The binder covered a largely hydrophobic surface of a starch synthase from Prevotellaceae, formed by a helix, a neighbouring strand and the tryptophan-bearing loop between them. It was a minibinder of 71 residues. None of the designs was made or assayed, so all structures and outcomes here were computed rather than measured.

The target sequence was: MTTDENGEEYADNGERAIFFARGVLETVKKLRWIPDVIVCQGWMGAVIPFYIKTAYHEEPSFANTKVVTSIFAEQMKNGLDDNFKKCVEFREATSELLASYNDKFDFRELGKMAIDFSDGVIAAEADSNATLMEYAKTKGIPTLDYAGEDFTEAYKAFLEQIAGE

The starting binder sequence was: MTPIEEFISKGGRVYDENGNEIKSPEDIKKYDELFKKAKYLTPLPLEDDDKIGLKLEDGNKPIILEFENKI

Co-folded model of the target and the binder:
């Protein structure tokens, strides 16, 4: 949840996304699991692509894992705190790798970061953020637009395509 | 030891999607086999920030397991 019981966005949503990413990747590492594809959903999952391609790249679980970012309609009103670039630093995941992004990370910058470190991008909903989907297409990253009734079959085929590359 | 056995032996806790803790040798073996077959992982945030969900898929029926986030 991005908001507290008063409807105010949490000041620490960046730290929550970082904690989620570290928890996921450490758990998969401890399980010695090697997934073919990891699908990172929305803003809460947006740090995972960055960490997989940097801080966790040499781990056996992730060295050959493909990363797909799934884009939703959701938006964050206030963005993350000003310290996000510093707070995200972990091993090879340095703030210098994020120098081209705005210092204030809002929902859009998080999405761009997730896309830039992904091997594929999916529109999870009919009204998924069109600006982020267009960004992915402009970068030449394989994309899957929302397929409506055929989404389940299109989704499986897309993941197979990404895993095989 | 299998990966889930080892995770639990080191103090980790694993739950099925109904919130039932996975403890029995039969269940541990079952889920370790499913991990080996699964190709796709979708991490799931849970309402409790101290837990994470992992959705595992092989193109068939997905399974969801919940883990404590101790980072």
């Amino acid at each position: 949840m991005t908001t507290d019981e008063n409807g105010e966005e949490y000041a620490d949503n960046g730290e929550r996304a970082i904690f989620f990413a570290r928890g996921v990747l450490e758990t998969v590492k401890k399980l010695r699991w090697i997934p073919d594809v990891i699908v990172c959903q929305g803003w809460m999952g947006a740090v995972i692509p960055f960490y997989i391609k940097t801080a966790y790249h040499e781990e056996p679980s992730f060295a050959n894992t493909k990363v797909v970012t799934s884009i939703f309609a959701e938006q964050m009103k206030n963005g993350l705190d000003d310290n996000f670039k510093k707070c995200v630093e972990f091993r090879e995941a340095t703030s210098e790798l994020l120098a081209s992004y705005n210092d204030k990370f809002d929902f859009r910058e998080l999405g761009k970061m997730a896309i830039d470190f992904s091997d594929g991008v999916i529109a999870a909903e009919a009204d998924s953020n069109a600006t982020l989907m267009e960004y992915a297409k402009t970068k030449g990253i394989p994309t899957l637009d929302y397929a409506g009734e055929d989404f389940t079959e299109a989704y499986k085929a897309f993941l197979e395509q990404i895993a095989g590359e | 030891m299998t990966p889930i056995e080892e995770f639990i032996s080191k103090g980790g806790r694993v739950y099925d999607e109904n919130g039932n803790e996975i403890k029995s040798p039969e269940d541990i073996k079952k889920y370790d086999e499913l991990f080996k077959k699964a190709k796709y992982l979708t991490p799931l945030p849970l309402e409790d920030d101290d837990k994470i969900g992992l959705k595992l898929e092989d193109g068939n029926k997905p399974i969801i397991l919940e883990f404590e986030n101790k980072i």

Initially, binder residues 39 and 41 made backbone hydrogen bonds with the target at D36, V37 and V39, while nonpolar side chains covered the target's F20, V24, L31 and W33. Each round mutated the working design, the best binder so far, and was judged against it.

Round 1 introduced L41K+L44F+L54E. L41 had lain against the target's W33 and I38, while L44 had grazed its F20 and Q41, and L54 its V24, T27 and V28. The mutations conferred greatly diminished predicted binding. No reliable complex emerged, plausibly because two charges had been placed where water-excluding target side chains would surround them.

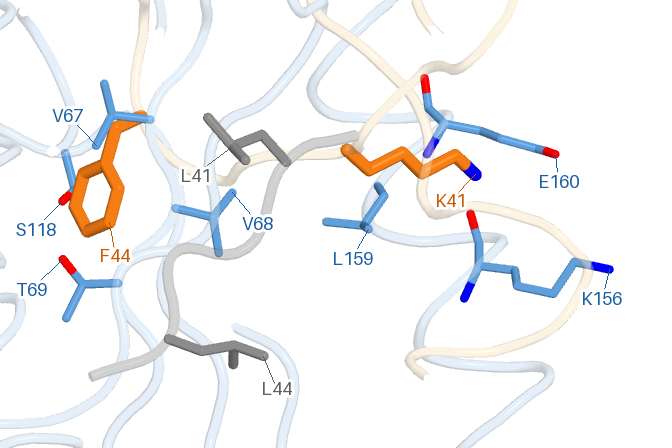
L41K and L44F, overlaid on the earlier pose near target V67, V68 and L159, with old side chains gray, new ones orange and target residues blue. Dashes in these pictures mark polar contacts in a single prediction; the description keeps to bonds found in a majority of the models.

Round 2 tested P43Y+G59Q. P43 had nestled among the target's F20, V24, I38 and I48, and the backbone of G59 had hydrogen-bonded to its K156. The pair appeared to leave predicted affinity much lower. Y43 gained a backbone bond to target V39 and reached V28 but left F20 and I48, Q59 made no lasting contact, and binder F7 and F35 lost target L31. Tyrosine may have been too large for the proline's site.

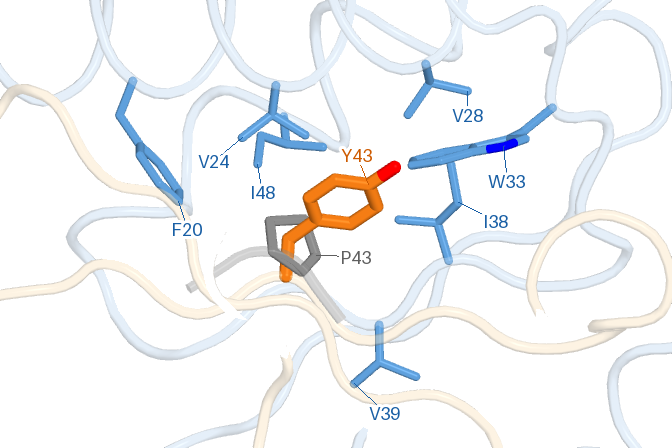
P43Y among target F20, V24, V28, I38, V39 and I48.

Round 3 combined P3W+K39N+E57Y. P3 had touched the target's L31, K39 had bonded through its backbone to D36 and V37, and E57 had brushed Y155. Modelled binding came out weaker. N39 kept the backbone bonds, and Y57 merely skimmed target K156. W3 reached target L31 and W33, but binder F35 lost both, suggesting that the large ring displaced existing packing.

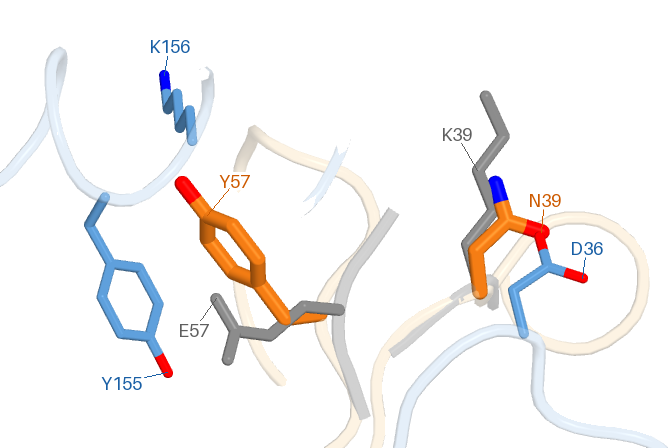
K39N and E57Y beside target D36, Y155 and K156.

Round 4 made L54M+L56E+F67G. L54 had lightly met the target helix, L56 had rested on the target's W33, and F67 had covered its T27 and L31. The target was expected to be held far more weakly. The variant could not be placed with confidence. Setting a carboxylate beside tryptophan and deleting an aromatic ring probably stripped away hydrophobic cover.

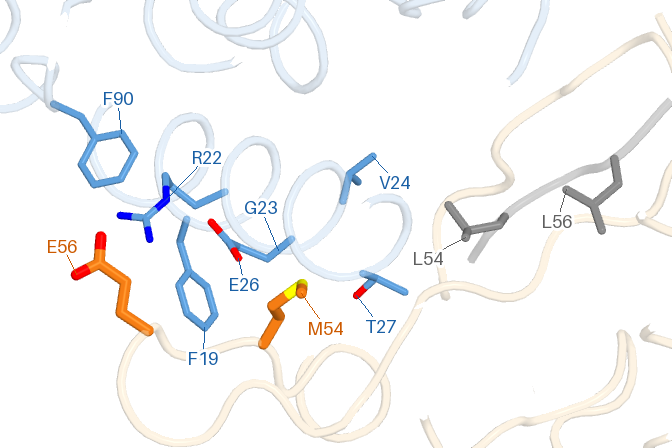
L54M and L56E, overlaid on the earlier pose near target G23, V24 and T27.

Round 5 paired Y40K+L41S. Y40 had contacted the target's V37 and L159, and L41 its W33 and I38. Swapping them left a much weaker predicted binder. No dependable pose was found, perhaps because the pairing strand had lost two adjacent side chains that shielded its backbone hydrogen bonds from water.

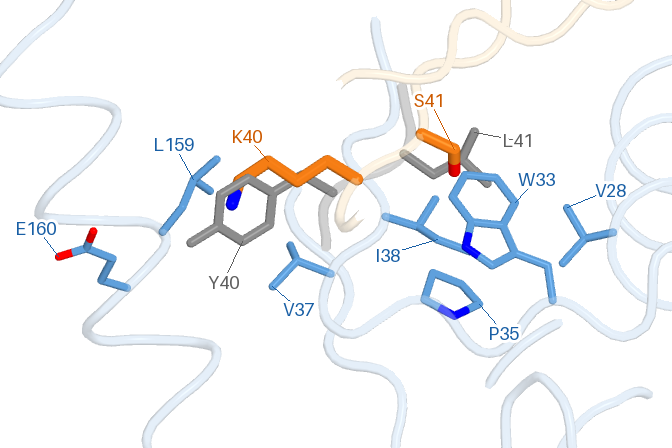
Y40K and L41S near target W33, V37, I38 and L159.

Round 6 brought P3F+A38G+P43A. P3 had touched the target's L31, A38 its W33, and P43 the hollow between its helix and strand. The calculation suggested poorer binding. F3 added target R32, and G38 made a backbone bond to W33. A43 bonded to the backbone of target V39, as proline cannot, but no longer reached I38 or I48, so alanine may have underfilled the hollow.

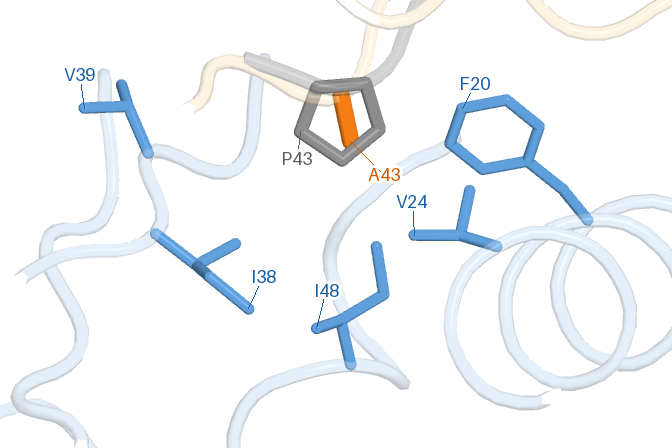
P43A with target F20, V24, I38, V39 and I48.

Round 7 introduced E6Y+L41S+P43L. E6 had formed a salt bridge with the target's R32, while L41 and P43 had shared its I38. The set conferred diminished predicted binding. Y6 lay against target K30 and R32 without the charge pairing, S41 kept its backbone bonds but lost I38, and L43 retained most of the proline's partners. The lost salt bridge and smaller side chain at 41 were both plausible causes.

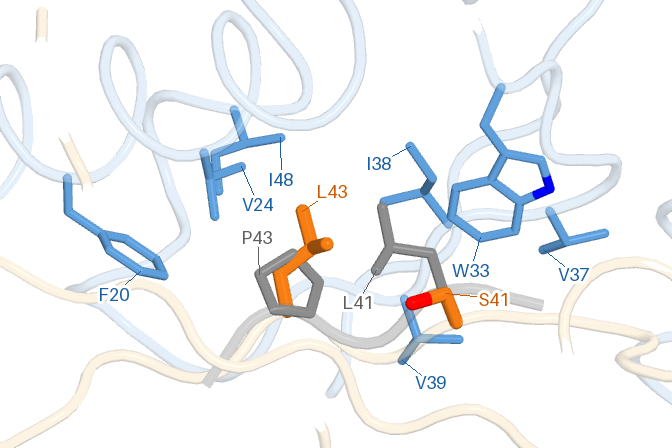
P43L and L41S beside target V24, W33, V37, I38 and V39.

Round 8 tested L54F+L65F. L54 had only grazed the target's V24, T27 and V28, and L65 had made no persistent contact. The pair seemed to leave predicted affinity higher, and the variant became the working design. F54 pressed against those three residues and target W33, while F65 covered L31 and W33. The larger rings probably filled space that the leucines had left open, although their contributions could not be separated.

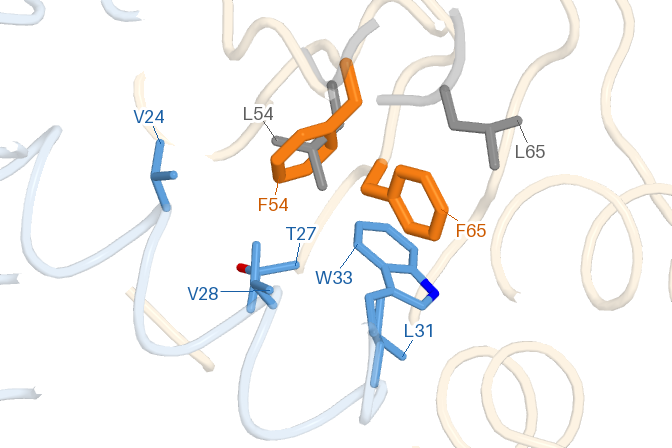
L54F and L65F against target V24, T27, V28, L31 and W33.

Round 9 made P3F+F54Y. P3 had touched the target's L31, and F54 had spanned its V24, T27, V28 and W33. Computed binding came out weaker than for the working design. Y54 kept these contacts and added a hydrogen bond to the backbone of V24. F3 reached target L31 and W33 while binder F65 lost L31, so the two rings may have competed for one patch.

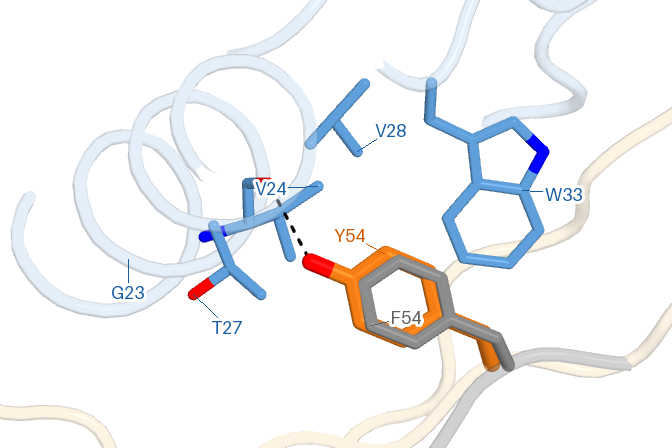
F54Y beside target G23, V24, T27, V28 and W33.

Round 10 combined F54Y+D58A+I71F. F54 had bridged the target helix and W33, D58 had brushed the target's K156, and I71 had rested on its F19. A much looser hold on the target was predicted. A58 made no stable contact and F71 stayed on F19. Y54 now hydrogen-bonded to target G23 and T27 and reached F20, abandoning V28 and W33, and binder L41 also lost W33. This rearrangement may have been costly, but the contacts did not reveal its cause.

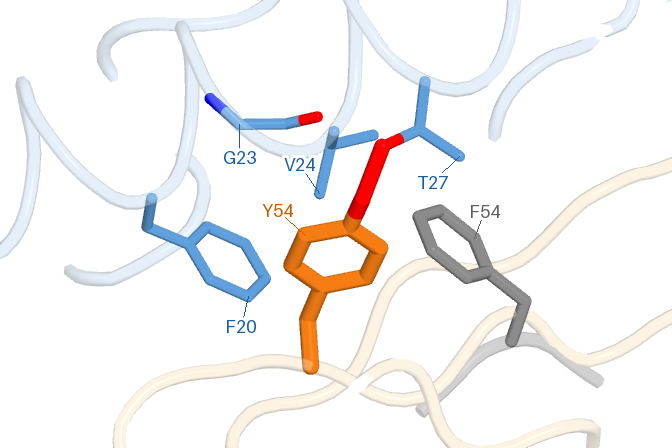
F54Y near target F20, G23, V24 and T27, with the old binder overlaid on the new pose.

Round 11 paired P43L+I52Y. In the working design, P43 had touched the target's V24 and I38, and I52 its G23 and V24. The exchange left a predicted binder of about equal strength, and was not kept. L43 added target I48 and a backbone bond to V39, and Y52 added F20. Both sites apparently accepted these larger residues without net benefit, which hinted that leucine at 43 had not been the main liability in round 7.

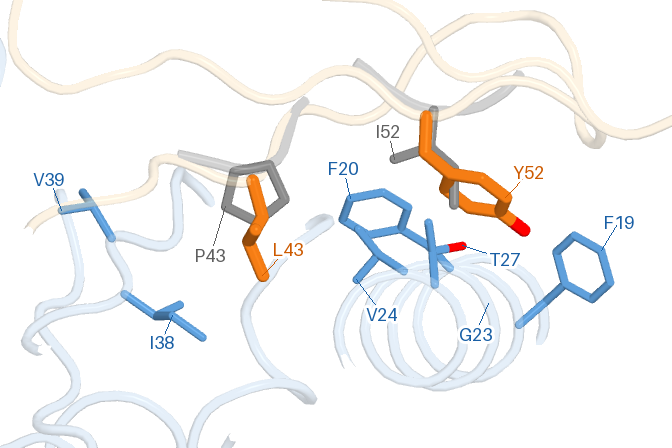
P43L and I52Y among target F20, G23, V24, I38 and V39.

Round 12 brought L44I+D49M+F54M. L44 had skimmed the target's F20 and Q41, D49 had brushed its F19, and F54 had sat between its helix and W33. Modelling suggested far poorer binding. The binder shifted, leaving M54 against target Y155, I44 just within reach of F20 and M49 without a regular partner. Binder I52 lost the helix and F65 lost W33. Flexible methionine probably could not seat the binder as the ring had.

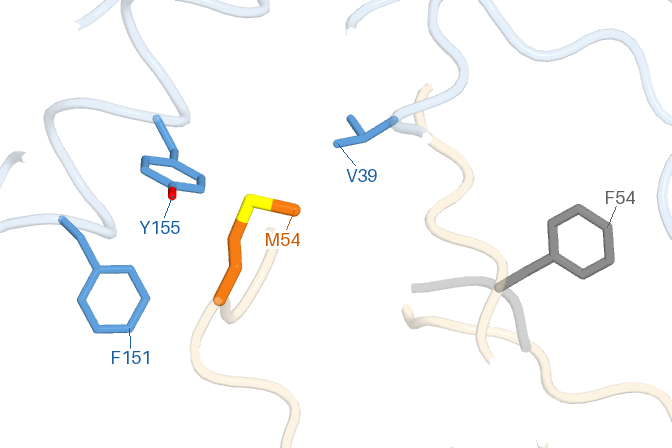
F54M near target V39, F151 and Y155, with the old binder overlaid on the new pose.

Round 13 introduced Y40K+T42P. Y40 had lain on the target's V37 and L159, and T42 on its V39 and Q41. The pair conferred sharply diminished predicted binding. As in the earlier Y40K variant, no credible complex formed. Lysine was probably a poor substitute on this nonpolar patch, and proline may also have distorted the pairing strand.

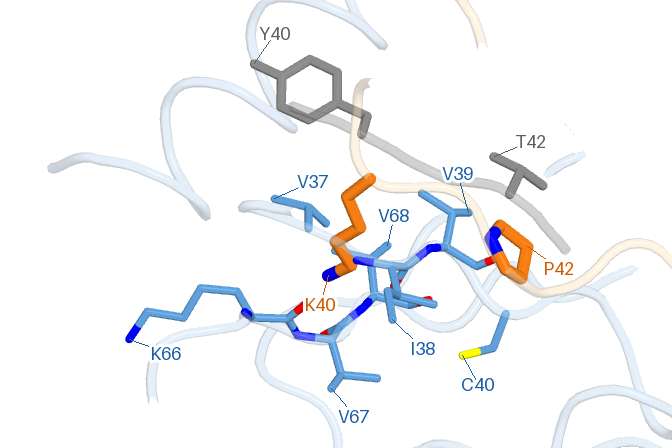
Y40K and T42P, overlaid on the earlier pose near target V37, I38 and V39.

Round 14 tested K39Q+L44V+I71M. K39 had bonded to the backbone of the target's D36 and V37, L44 had grazed its F20 and Q41, and I71 had touched its F19. Predicted affinity seemed to stay roughly where it was, and the working design stood. Q39 preserved the backbone bonds, V44 remained marginal and M71 left F19. These side chains appeared to contribute little.

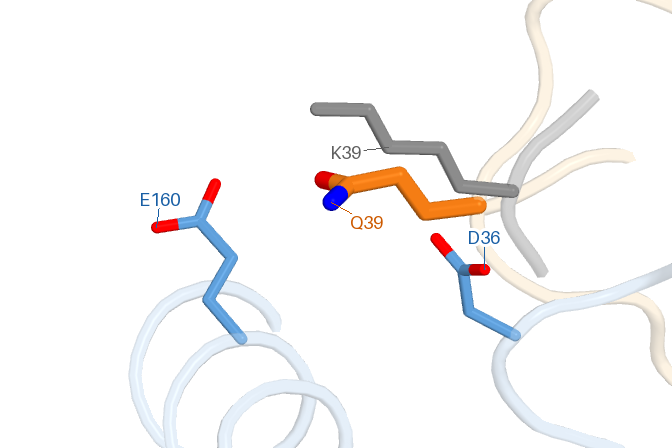
K39Q beside target D36 and E160.

Round 15 made K39S+F65W. K39 had adjoined the target's D36 and V37, and F65 had covered its L31 and W33. Modelled binding came out much weaker. S39 retained the backbone bonds and added a hydrogen bond to D36, whereas W65 lost steady contact with the target. The likelier cause therefore lay at 65, where the bulkier indole may not have fitted.

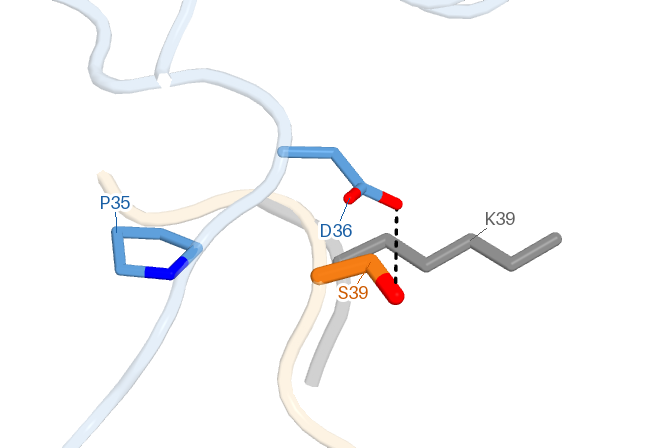
K39S next to target P35 and D36.

Round 16 combined I4L+L44I+F54Y. I4 had made no consistent contact, L44 had skimmed the target's F20 and Q41, and F54 had covered its V24, T27, V28 and W33. The target was expected to be held more tightly, and all three mutations entered the working design. Y54 kept the ring contacts and bonded to the backbone of V24, L4 grazed target L31, and I44 remained peripheral. Binder P3 gained target R32 and P43 regained F20, while E6 lost its salt bridge. Since Y54 had made the same contacts in round 9, the gain could not be assigned to its hydroxyl alone and probably depended on the accompanying residues.

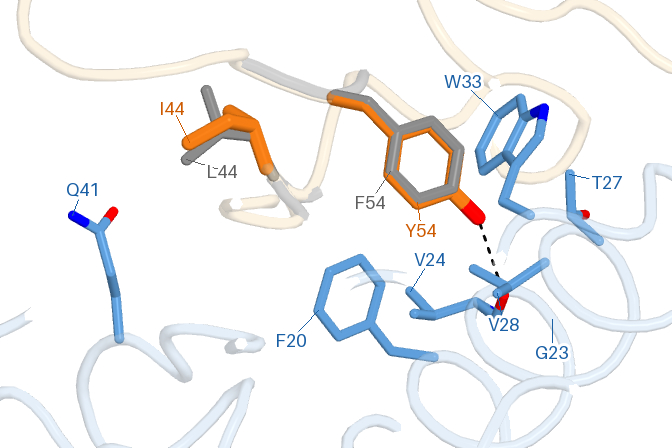
F54Y and L44I with target F20, V24, T27, V28, W33 and Q41.

Round 17 paired Y54I+F65M. Y54 had joined the target helix to W33, and F65 had covered the target's L31 and W33. The swap left a far weaker predicted binder. I54 touched only W33 and M65 only T27, while binder I52 lost target G23 and F67 lost T27. Aliphatic side chains apparently could not replace the broad cover of the two rings.

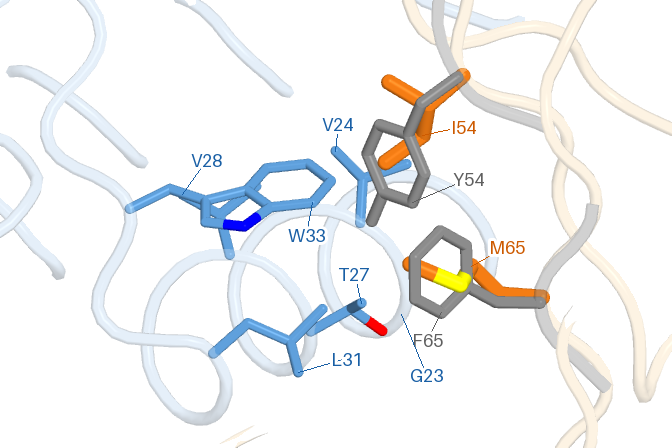
Y54I and F65M near target V24, T27, V28, L31 and W33.

The best design overall was that of round 16, which carried I4L+L44I+L54Y+L65F relative to the start. It had a confidently modelled interface and far better predicted binding than the starting binder.

Its sequence was: MTPLEEFISKGGRVYDENGNEIKSPEDIKKYDELFKKAKYLTPIPLEDDDKIGYKLEDGNKPIIFEFENKI

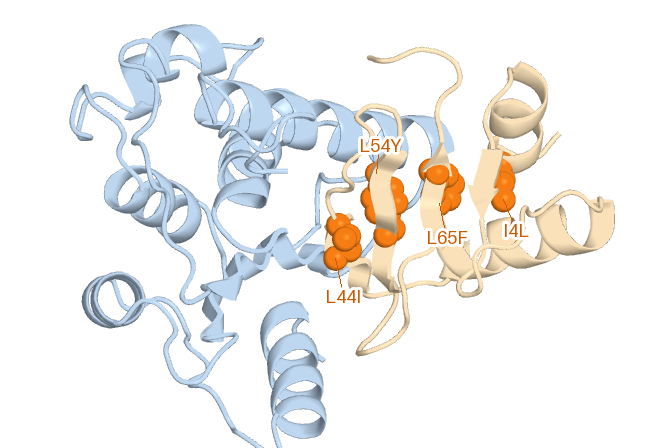
The whole final complex, with the target pale blue, the binder pale orange and side chains differing from the start as orange spheres.

For this target, the predictions favored a binder with two features. The first was a strand paired with the target's D36, V37 and V39. Binder position 39 worked mainly through its backbone, while Y40 covered target V37 and L159, L41 met W33, and T42 lay on V39 and Q41. Proline at 43, or leucine in one combination, suited the hollow lined by target V24, I38 and I48.

The second was aromatic cover for the target helix and W33: phenylalanine or, depending on its companions, tyrosine at binder position 54, and phenylalanine at 65, flanked by I52 and F67. The predictions disfavored variants with charged or small polar residues at 40, 41, 54 or 56, proline at 42, alanine or tyrosine at 43, aliphatic replacements for the ring at 54, tryptophan or methionine at 65, and large rings at 3. Each was seen only alongside other mutations, but together they suggested that well-fitted nonpolar packing mattered more than additional hydrogen bonds.